A binder for this site on a STAS/SEC14 domain-containing protein from Spirochaetota had to solve a problem of mixed chemistry. The site offered a helical stretch rich in aliphatic and aromatic side chains, which gain from being buried, among charged and polar groups, which are costly to take out of water without a partner.

Target sequence: MGVQWIEIKGKKILYVDYRGVTKTEDSLKILREAIEIERASAGGLLLLQNYEGTHANEEFVAEIKRLGAEVSDKLAKNAVVGLSGIKKIFLSAYVRFSGEKVLRSFNTEAEAHDWLVL

Starting binder, a helical miniprotein of 84 residues: MKVDLDKARRLFERIVDTGAGDDADKVDAAVATLETKEEARNFLIYIGLYAVRQAGGNINLDDYVFARQFFTREQLAEIARENQ

In silico complex, binder last:
Amino acid sequence: MGVQWIEIKGKKILYVDYRGVTKTEDSLKILREAIEIERASAGGLLLLQNYEGTHANEEFVAEIKRLGAEVSDKLAKNAVVGLSGIKKIFLSAYVRFSGEKVLRSFNTEAEAHDWLVL
Amino acid sequence: MKVDLDKARRLFERIVDTGAGDDADKVDAAVATLETKEEARNFLIYIGLYAVRQAGGNINLDDYVFARQFFTREQLAEIARENQ
């Protein structure tokens, strides 16, 4: 739970873990901490986000859209795990529609790690 | 404007009926069969409409909130009305 740096095969990855968070205020705190680190980055950032077991709520989703847009140019790769139901399908369709190459969903963190270090 | 959603609906139903929606690689492969950006946009619209229908008569409000990231409530309502 929370924001930390991890290292996989010599590459630094910003790991943002939302698992176990039950209050919207706590998820927003994690989001804002991650955004500050992204904002301060020189670019080329490798991001891994875990949403397993999380619930979308309108406040969090609006804030991630707003703040994520501010730092989107800082990311070289943005890997997401833990999406279920139609959210996974939606993300895939969005990537296809937008031509986005930075954002990708994975079944597991191990698969995300493999992609992030390519 | 009326949107042709037949291909989008068939693709979505195929992903759900085969259980492919639980596998990110299978989802990506299925979505890749959409041949144009317009077809991909129509698929996004269909998913948004599906999410609105689920919220209106179903338990999973998470999908509705997620769809709102890509479409306003007004856009979804207008598209739904035009495709009755």

All structures and outcomes here were computed, so they are predictions of binding and not measurements. Each mutant was compared with the parent sequence, meaning the best design up to that point. Substitutions were always in the binder, and target residues are labelled as such.

Ala51→Met was predicted to reduce affinity. Ala51, in the binder's third helix, had only grazed target Ile86, and the mutant could not be placed reliably on the target. The long methionine may have needed more room than was available.

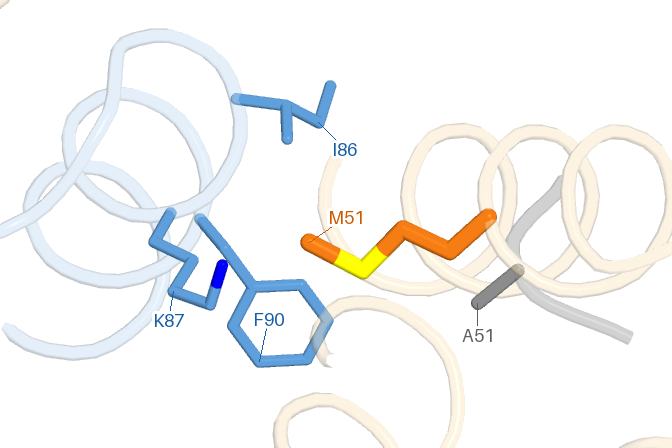
Ala51→Met beside target Ile86, Lys87 and Phe90, with the old side chain gray, the new one orange and target residues blue. Here and below, any dashes link polar atoms that lie close in one sampled model; the text counts only contacts that most of the models share.

Asp23→Tyr with Ile47→Thr ranked far lower. Asp23, in a loop, had hydrogen-bonded to target Asn107, while Ile47 in the third helix had lain against target Ile86, Ile89 and Phe90. No dependable binding mode emerged. Polar threonine seemed a poor match for that oily patch, but either substitution could have been responsible.

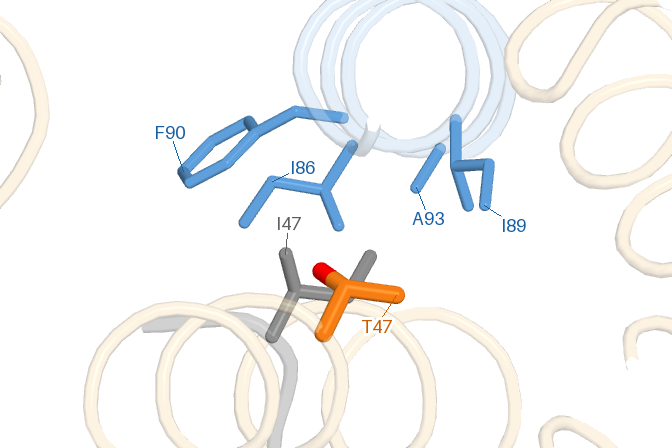
Ile47→Thr, overlaid on the parent's pose, with target Ile86, Ile89, Phe90 and Ala93.

With Asp62→Arg, predicted binding was reduced. Asp62, in the fourth helix, had hydrogen-bonded to target His55 and touched target Ala56. The mutant's position was uncertain, but a long cation near target Lys87 was plausibly a poor replacement for a short anion.

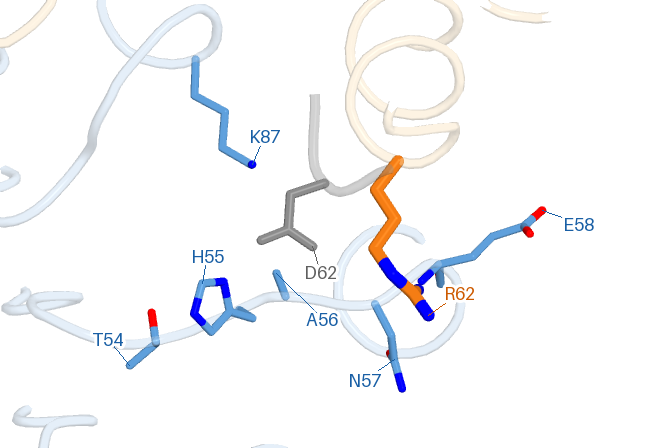
Asp62→Arg near target His55, Ala56 and Lys87.

Val27→Gly was predicted to be severely damaging. Valine had reached from the second helix to target Ile89, and without it the complex had no well-defined arrangement. Glycine probably both removed a nonpolar contact and loosened the helix.

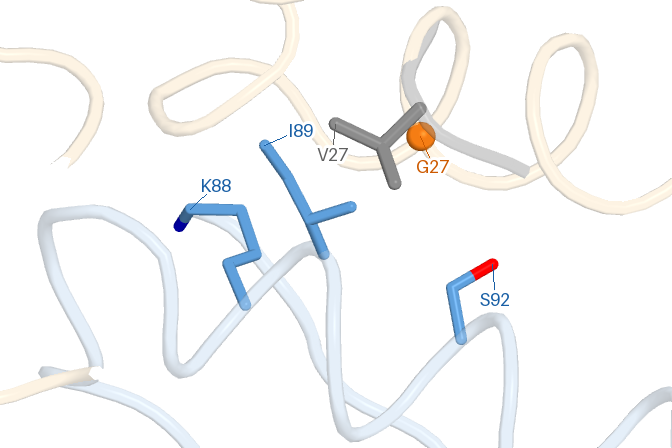
Val27→Gly, superimposed on the parent's pose, with target Lys88, Ile89 and Ser92.

Gly21→Asp with Ala51→Val was expected to enhance affinity greatly. Both original residues had only skimmed the target. Now Asp21, in a loop, rested against target Gly85 and Ile89, and Val51 met target Phe90. Elsewhere, binder Asp62 gained a salt bridge to target Lys87, although two backbone hydrogen bonds disappeared. Compact valine may have fitted where methionine had not, but the credit could not be divided. Both substitutions entered the parent sequence.

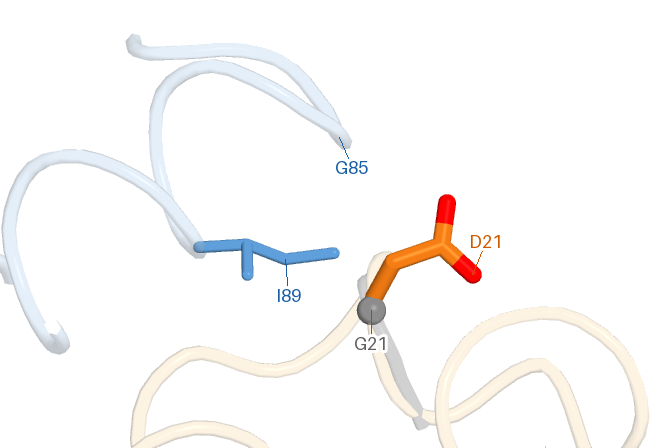
Gly21→Asp with target Gly85 and Ile89.

The pair Asp22→Asn and Asp63→Tyr ranked lower. Loop position 22 stayed at the fringe of target Lys88 and Asn107. In the fourth helix, Tyr63 retained the aspartate's contact with target Ile86 but lacked its salt bridge to target Lys87. Losing that charge pair was the likelier cause, though it was not tested alone.

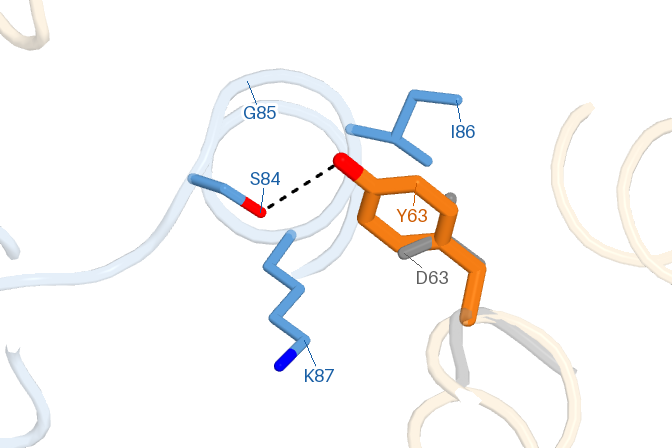
Asp63→Tyr with target Ser84, Gly85, Ile86 and Lys87.

Leu44→Tyr sharply reduced predicted binding. From the third helix, both side chains touched target Phe90, Ala93, Tyr94 and Phe97, so the contacts alone did not explain the drop. A rigid, hydroxyl-bearing ring may have fitted badly among the target's own rings.

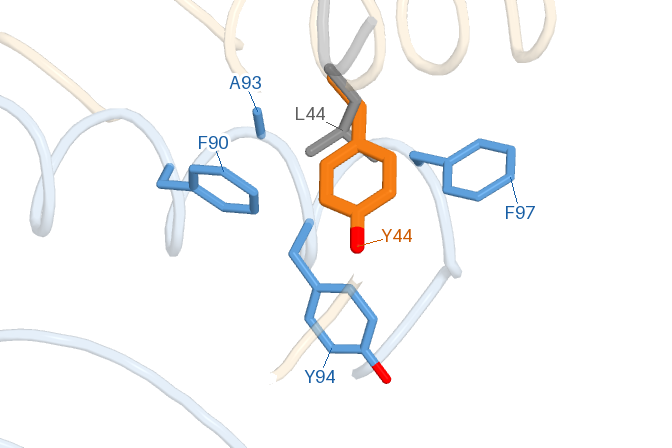
Leu44→Tyr among target Phe90, Ala93, Tyr94 and Phe97.

For Ala24→Gly with Phe70→Ile, the predicted loss of affinity was large. Gly24, in the second helix, kept a backbone hydrogen bond to target Asn107 but lost alanine's packing against target Lys88 and Phe106. Ile70, in the fourth helix, still met target Phe90 but no longer reached target Tyr94. Binder Asp23 also lost its hydrogen bond, so the damage had several possible sources.

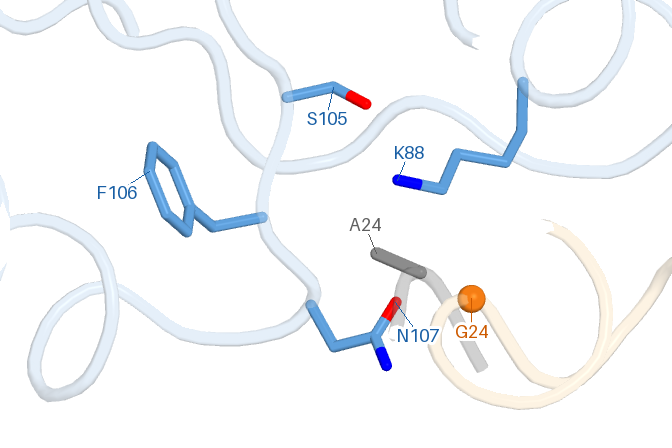
Ala24→Gly with target Lys88, Ser105, Phe106 and Asn107.

Leu44→Phe with Phe66→Gly ranked far below the parent sequence. Phe44 kept leucine's neighbours, as tyrosine had. Phe66, in the fourth helix, had covered target Leu83, Lys87 and Phe90, whereas glycine hardly reached the last of these, and the salt bridge from binder Asp63 vanished. Removing that ring probably left a gap, which obscured any effect of Phe44.

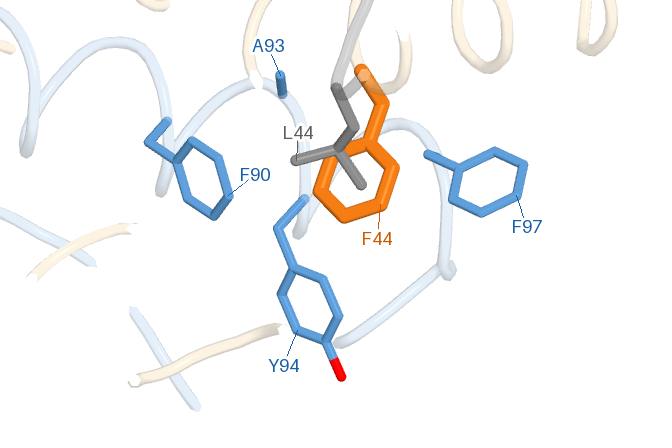
Leu44→Phe among target Phe90, Ala93, Tyr94 and Phe97.

Leu44→Met with Ile47→Leu was predicted to be advantageous. Met44 touched the same target residues as leucine, while Leu47 added target Ile86 to the Ile89 and Phe90 that isoleucine contacted in this parent. Flexible methionine may have adapted better than a ring, and leucine generally suits a helix better than isoleucine. Neither was tested alone, and the pair was carried forward.

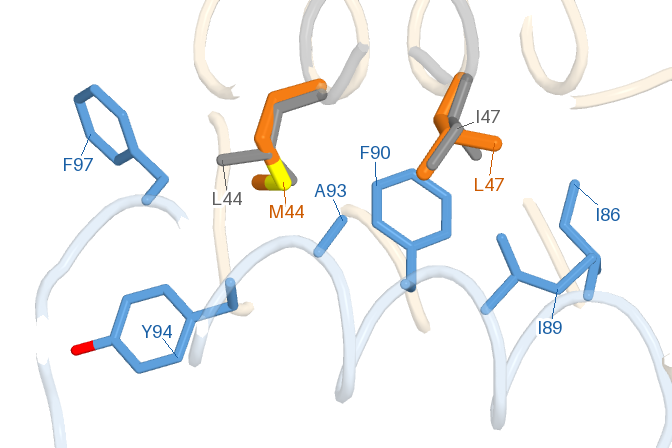
Leu44→Met and Ile47→Leu against target Ile86, Ile89, Phe90, Ala93, Tyr94 and Phe97.

Predicted binding fell steeply with Asp23→Asn and Phe70→Tyr. Asn23 did not maintain the hydrogen bond to target Asn107, and Tyr70 touched target Tyr94 but left target Phe90. Both changes were chemically modest, yet each removed an interaction, and either might have caused the fall.

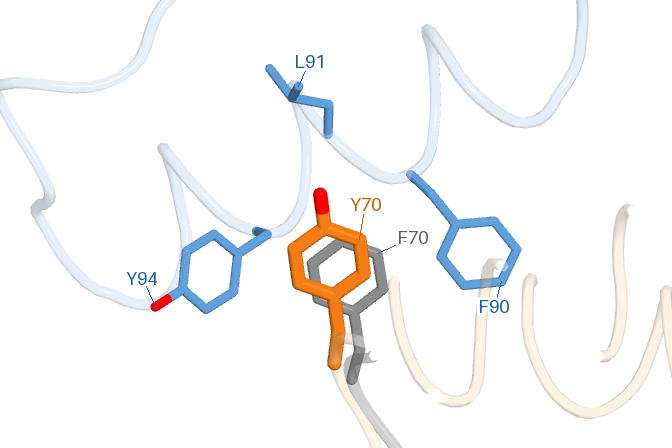
Phe70→Tyr with target Phe90, Leu91 and Tyr94.

Phe43→Leu improved predicted binding. In the third helix, phenylalanine had touched target Ile89 and Ala93, while leucine met only Ala93. Binder Asp21 and Val51 lost some packing too, but binder Glu35 gained a backbone hydrogen bond to target Arg96. The smaller side chain may have let the helix settle differently, though the contacts gave no clear explanation. This mutant became the parent sequence.

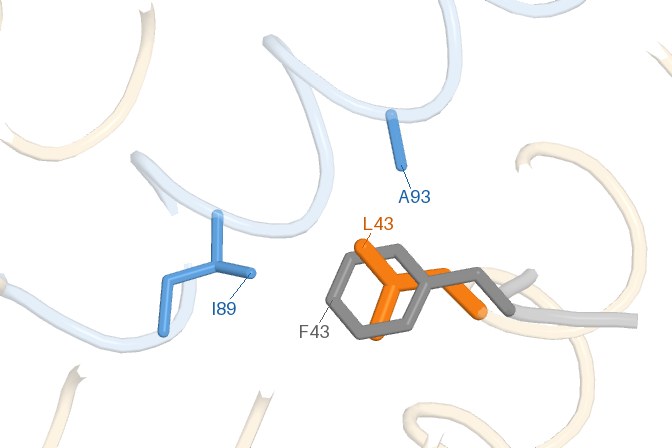
Phe43→Leu with target Ile89 and Ala93.

Asp62→Glu was expected to reduce affinity. Glutamate preserved the contact with target His55, a hydrogen bond to the backbone of target Ala56 and the salt bridge to target Lys87, and even added packing. No lost contact accounted for the result. Since arginine had also ranked lower, a short side chain may have mattered here.

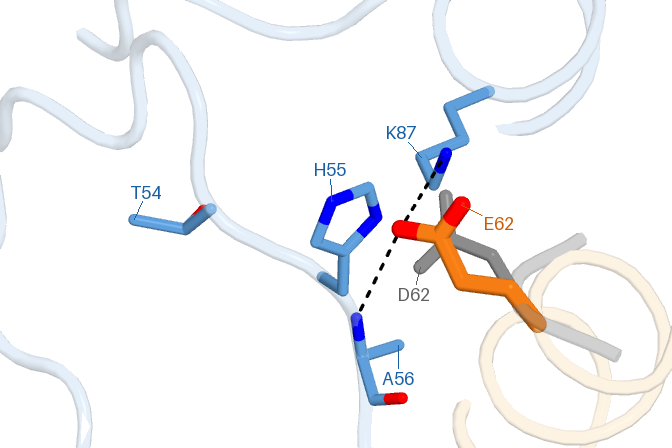
Asp62→Glu with target Thr54, His55, Ala56 and Lys87.

Asp23→His with Gln69→Asp was predicted to be highly damaging. His23 found no lasting partner in place of target Asn107. In the fourth helix, Asp69 traded glutamine's packing on target Val61 for a backbone hydrogen bond to target Lys65, and binder Arg73 lost its salt bridge to target Glu58. Every replacement of Asp23 had ranked far lower, but always alongside another substitution.

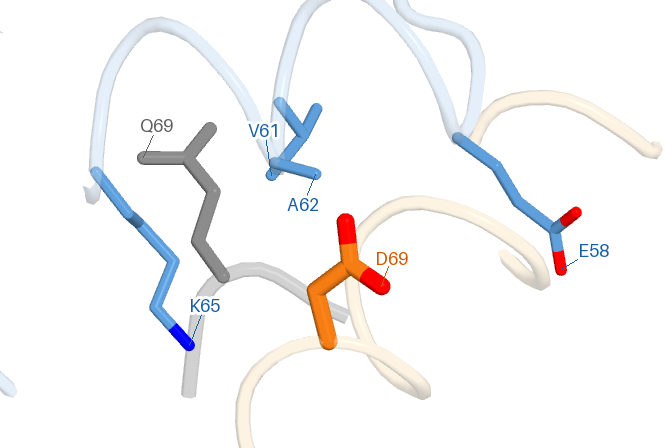
Gln69→Asp with target Glu58, Val61, Ala62 and Lys65.

Ile15→Asp with Arg68→Lys ranked much lower. Ile15, in the first helix, had leaned on target Ile89, and Arg68, in the fourth, had formed a salt bridge with target Glu58 and a backbone hydrogen bond with target Lys65. The mutant could not be positioned with confidence. Lysine preserved the charge, so placing a carboxylate against isoleucine was the stronger suspect.

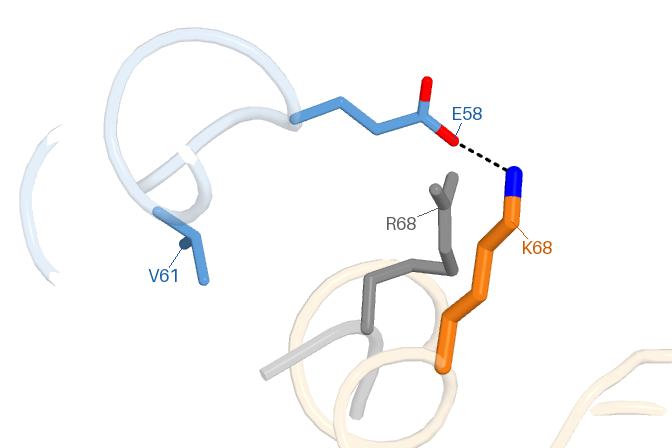
Arg68→Lys with target Glu58 and Val61.

Asp22→Glu left predicted binding essentially unchanged. Both residues merely brushed target Lys88 and Asn107, and this peripheral position apparently had room for a longer acid. The parent sequence kept its aspartate.

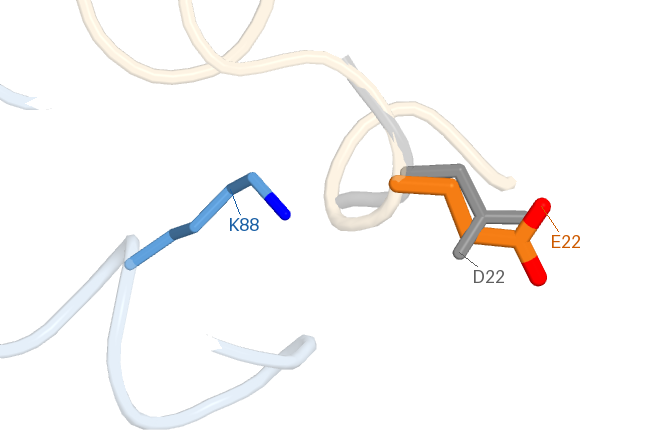
Asp22→Glu beside target Lys88.

Phe70→Met was expected to reduce affinity greatly. Methionine held target Phe90 but lost target Tyr94, and binder Ala67 and Arg73 lost their contacts as well. This single substitution supported what the isoleucine and tyrosine mutants had suggested: only phenylalanine spanned both target rings, and that span probably mattered.

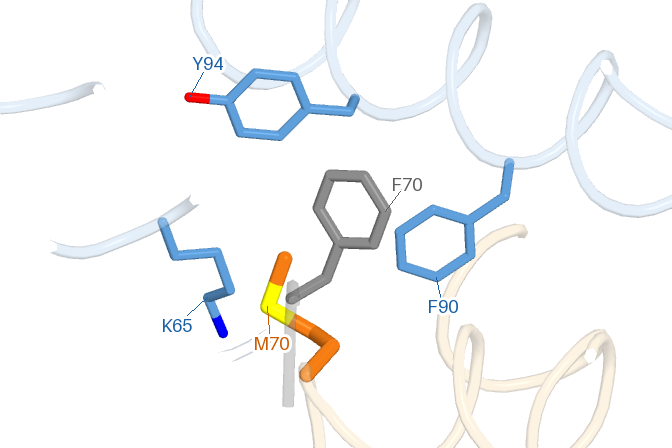
Phe70→Met with target Lys65, Phe90 and Tyr94.

With Leu47→Gln, predicted binding was greatly reduced. Glutamine made hydrogen bonds to the backbone of target Ile86 and Phe90 and still lay against Phe90, but lost leucine's contact with target Ile89. The new bonds probably did not repay the cost of burying an amide in a nonpolar patch.

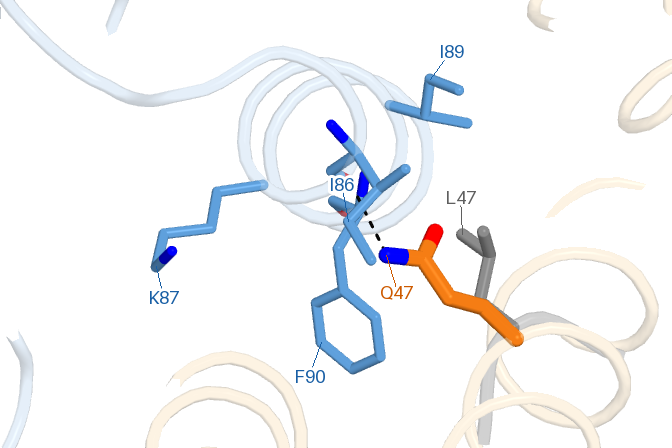
Leu47→Gln with target Ile86, Lys87, Ile89 and Phe90.

The best design overall carried Gly21→Asp, Phe43→Leu, Leu44→Met, Ile47→Leu and Ala51→Val. It ranked far higher than the starting binder, and its interface was modelled with confidence.

Final sequence: MKVDLDKARRLFERIVDTGADDDADKVDAAVATLETKEEARNLMIYLGLYVVRQAGGNINLDDYVFARQFFTREQLAEIARENQ

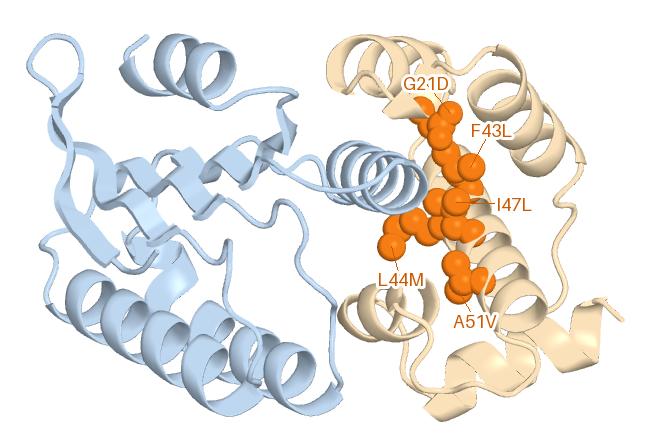
The final complex, with the target pale blue, the binder pale orange and side chains that differ from the start shown as orange spheres.

Taken together, the predictions favored nonpolar cover for the target surface formed by Ile86, Ile89, Phe90, Ala93, Tyr94 and Phe97. On the binder, that meant valine at 27, leucine at 43, non-aromatic hydrophobic side chains at 44 and 47, and phenylalanine at 70. Ile15, Ala24, Phe66 and the acquired Asp21 and Val51 also appeared useful, on evidence from paired substitutions only.

Around that core, the predictions favored aspartate at binder position 62 facing target His55 and Lys87 and, less certainly, at 63 for target Lys87 and 23 for target Asn107. They argued against glycine at packing positions, polar groups within the oily patch, and larger side chains at 51 or 62. Fit appeared to count for more than the mere presence of a contact.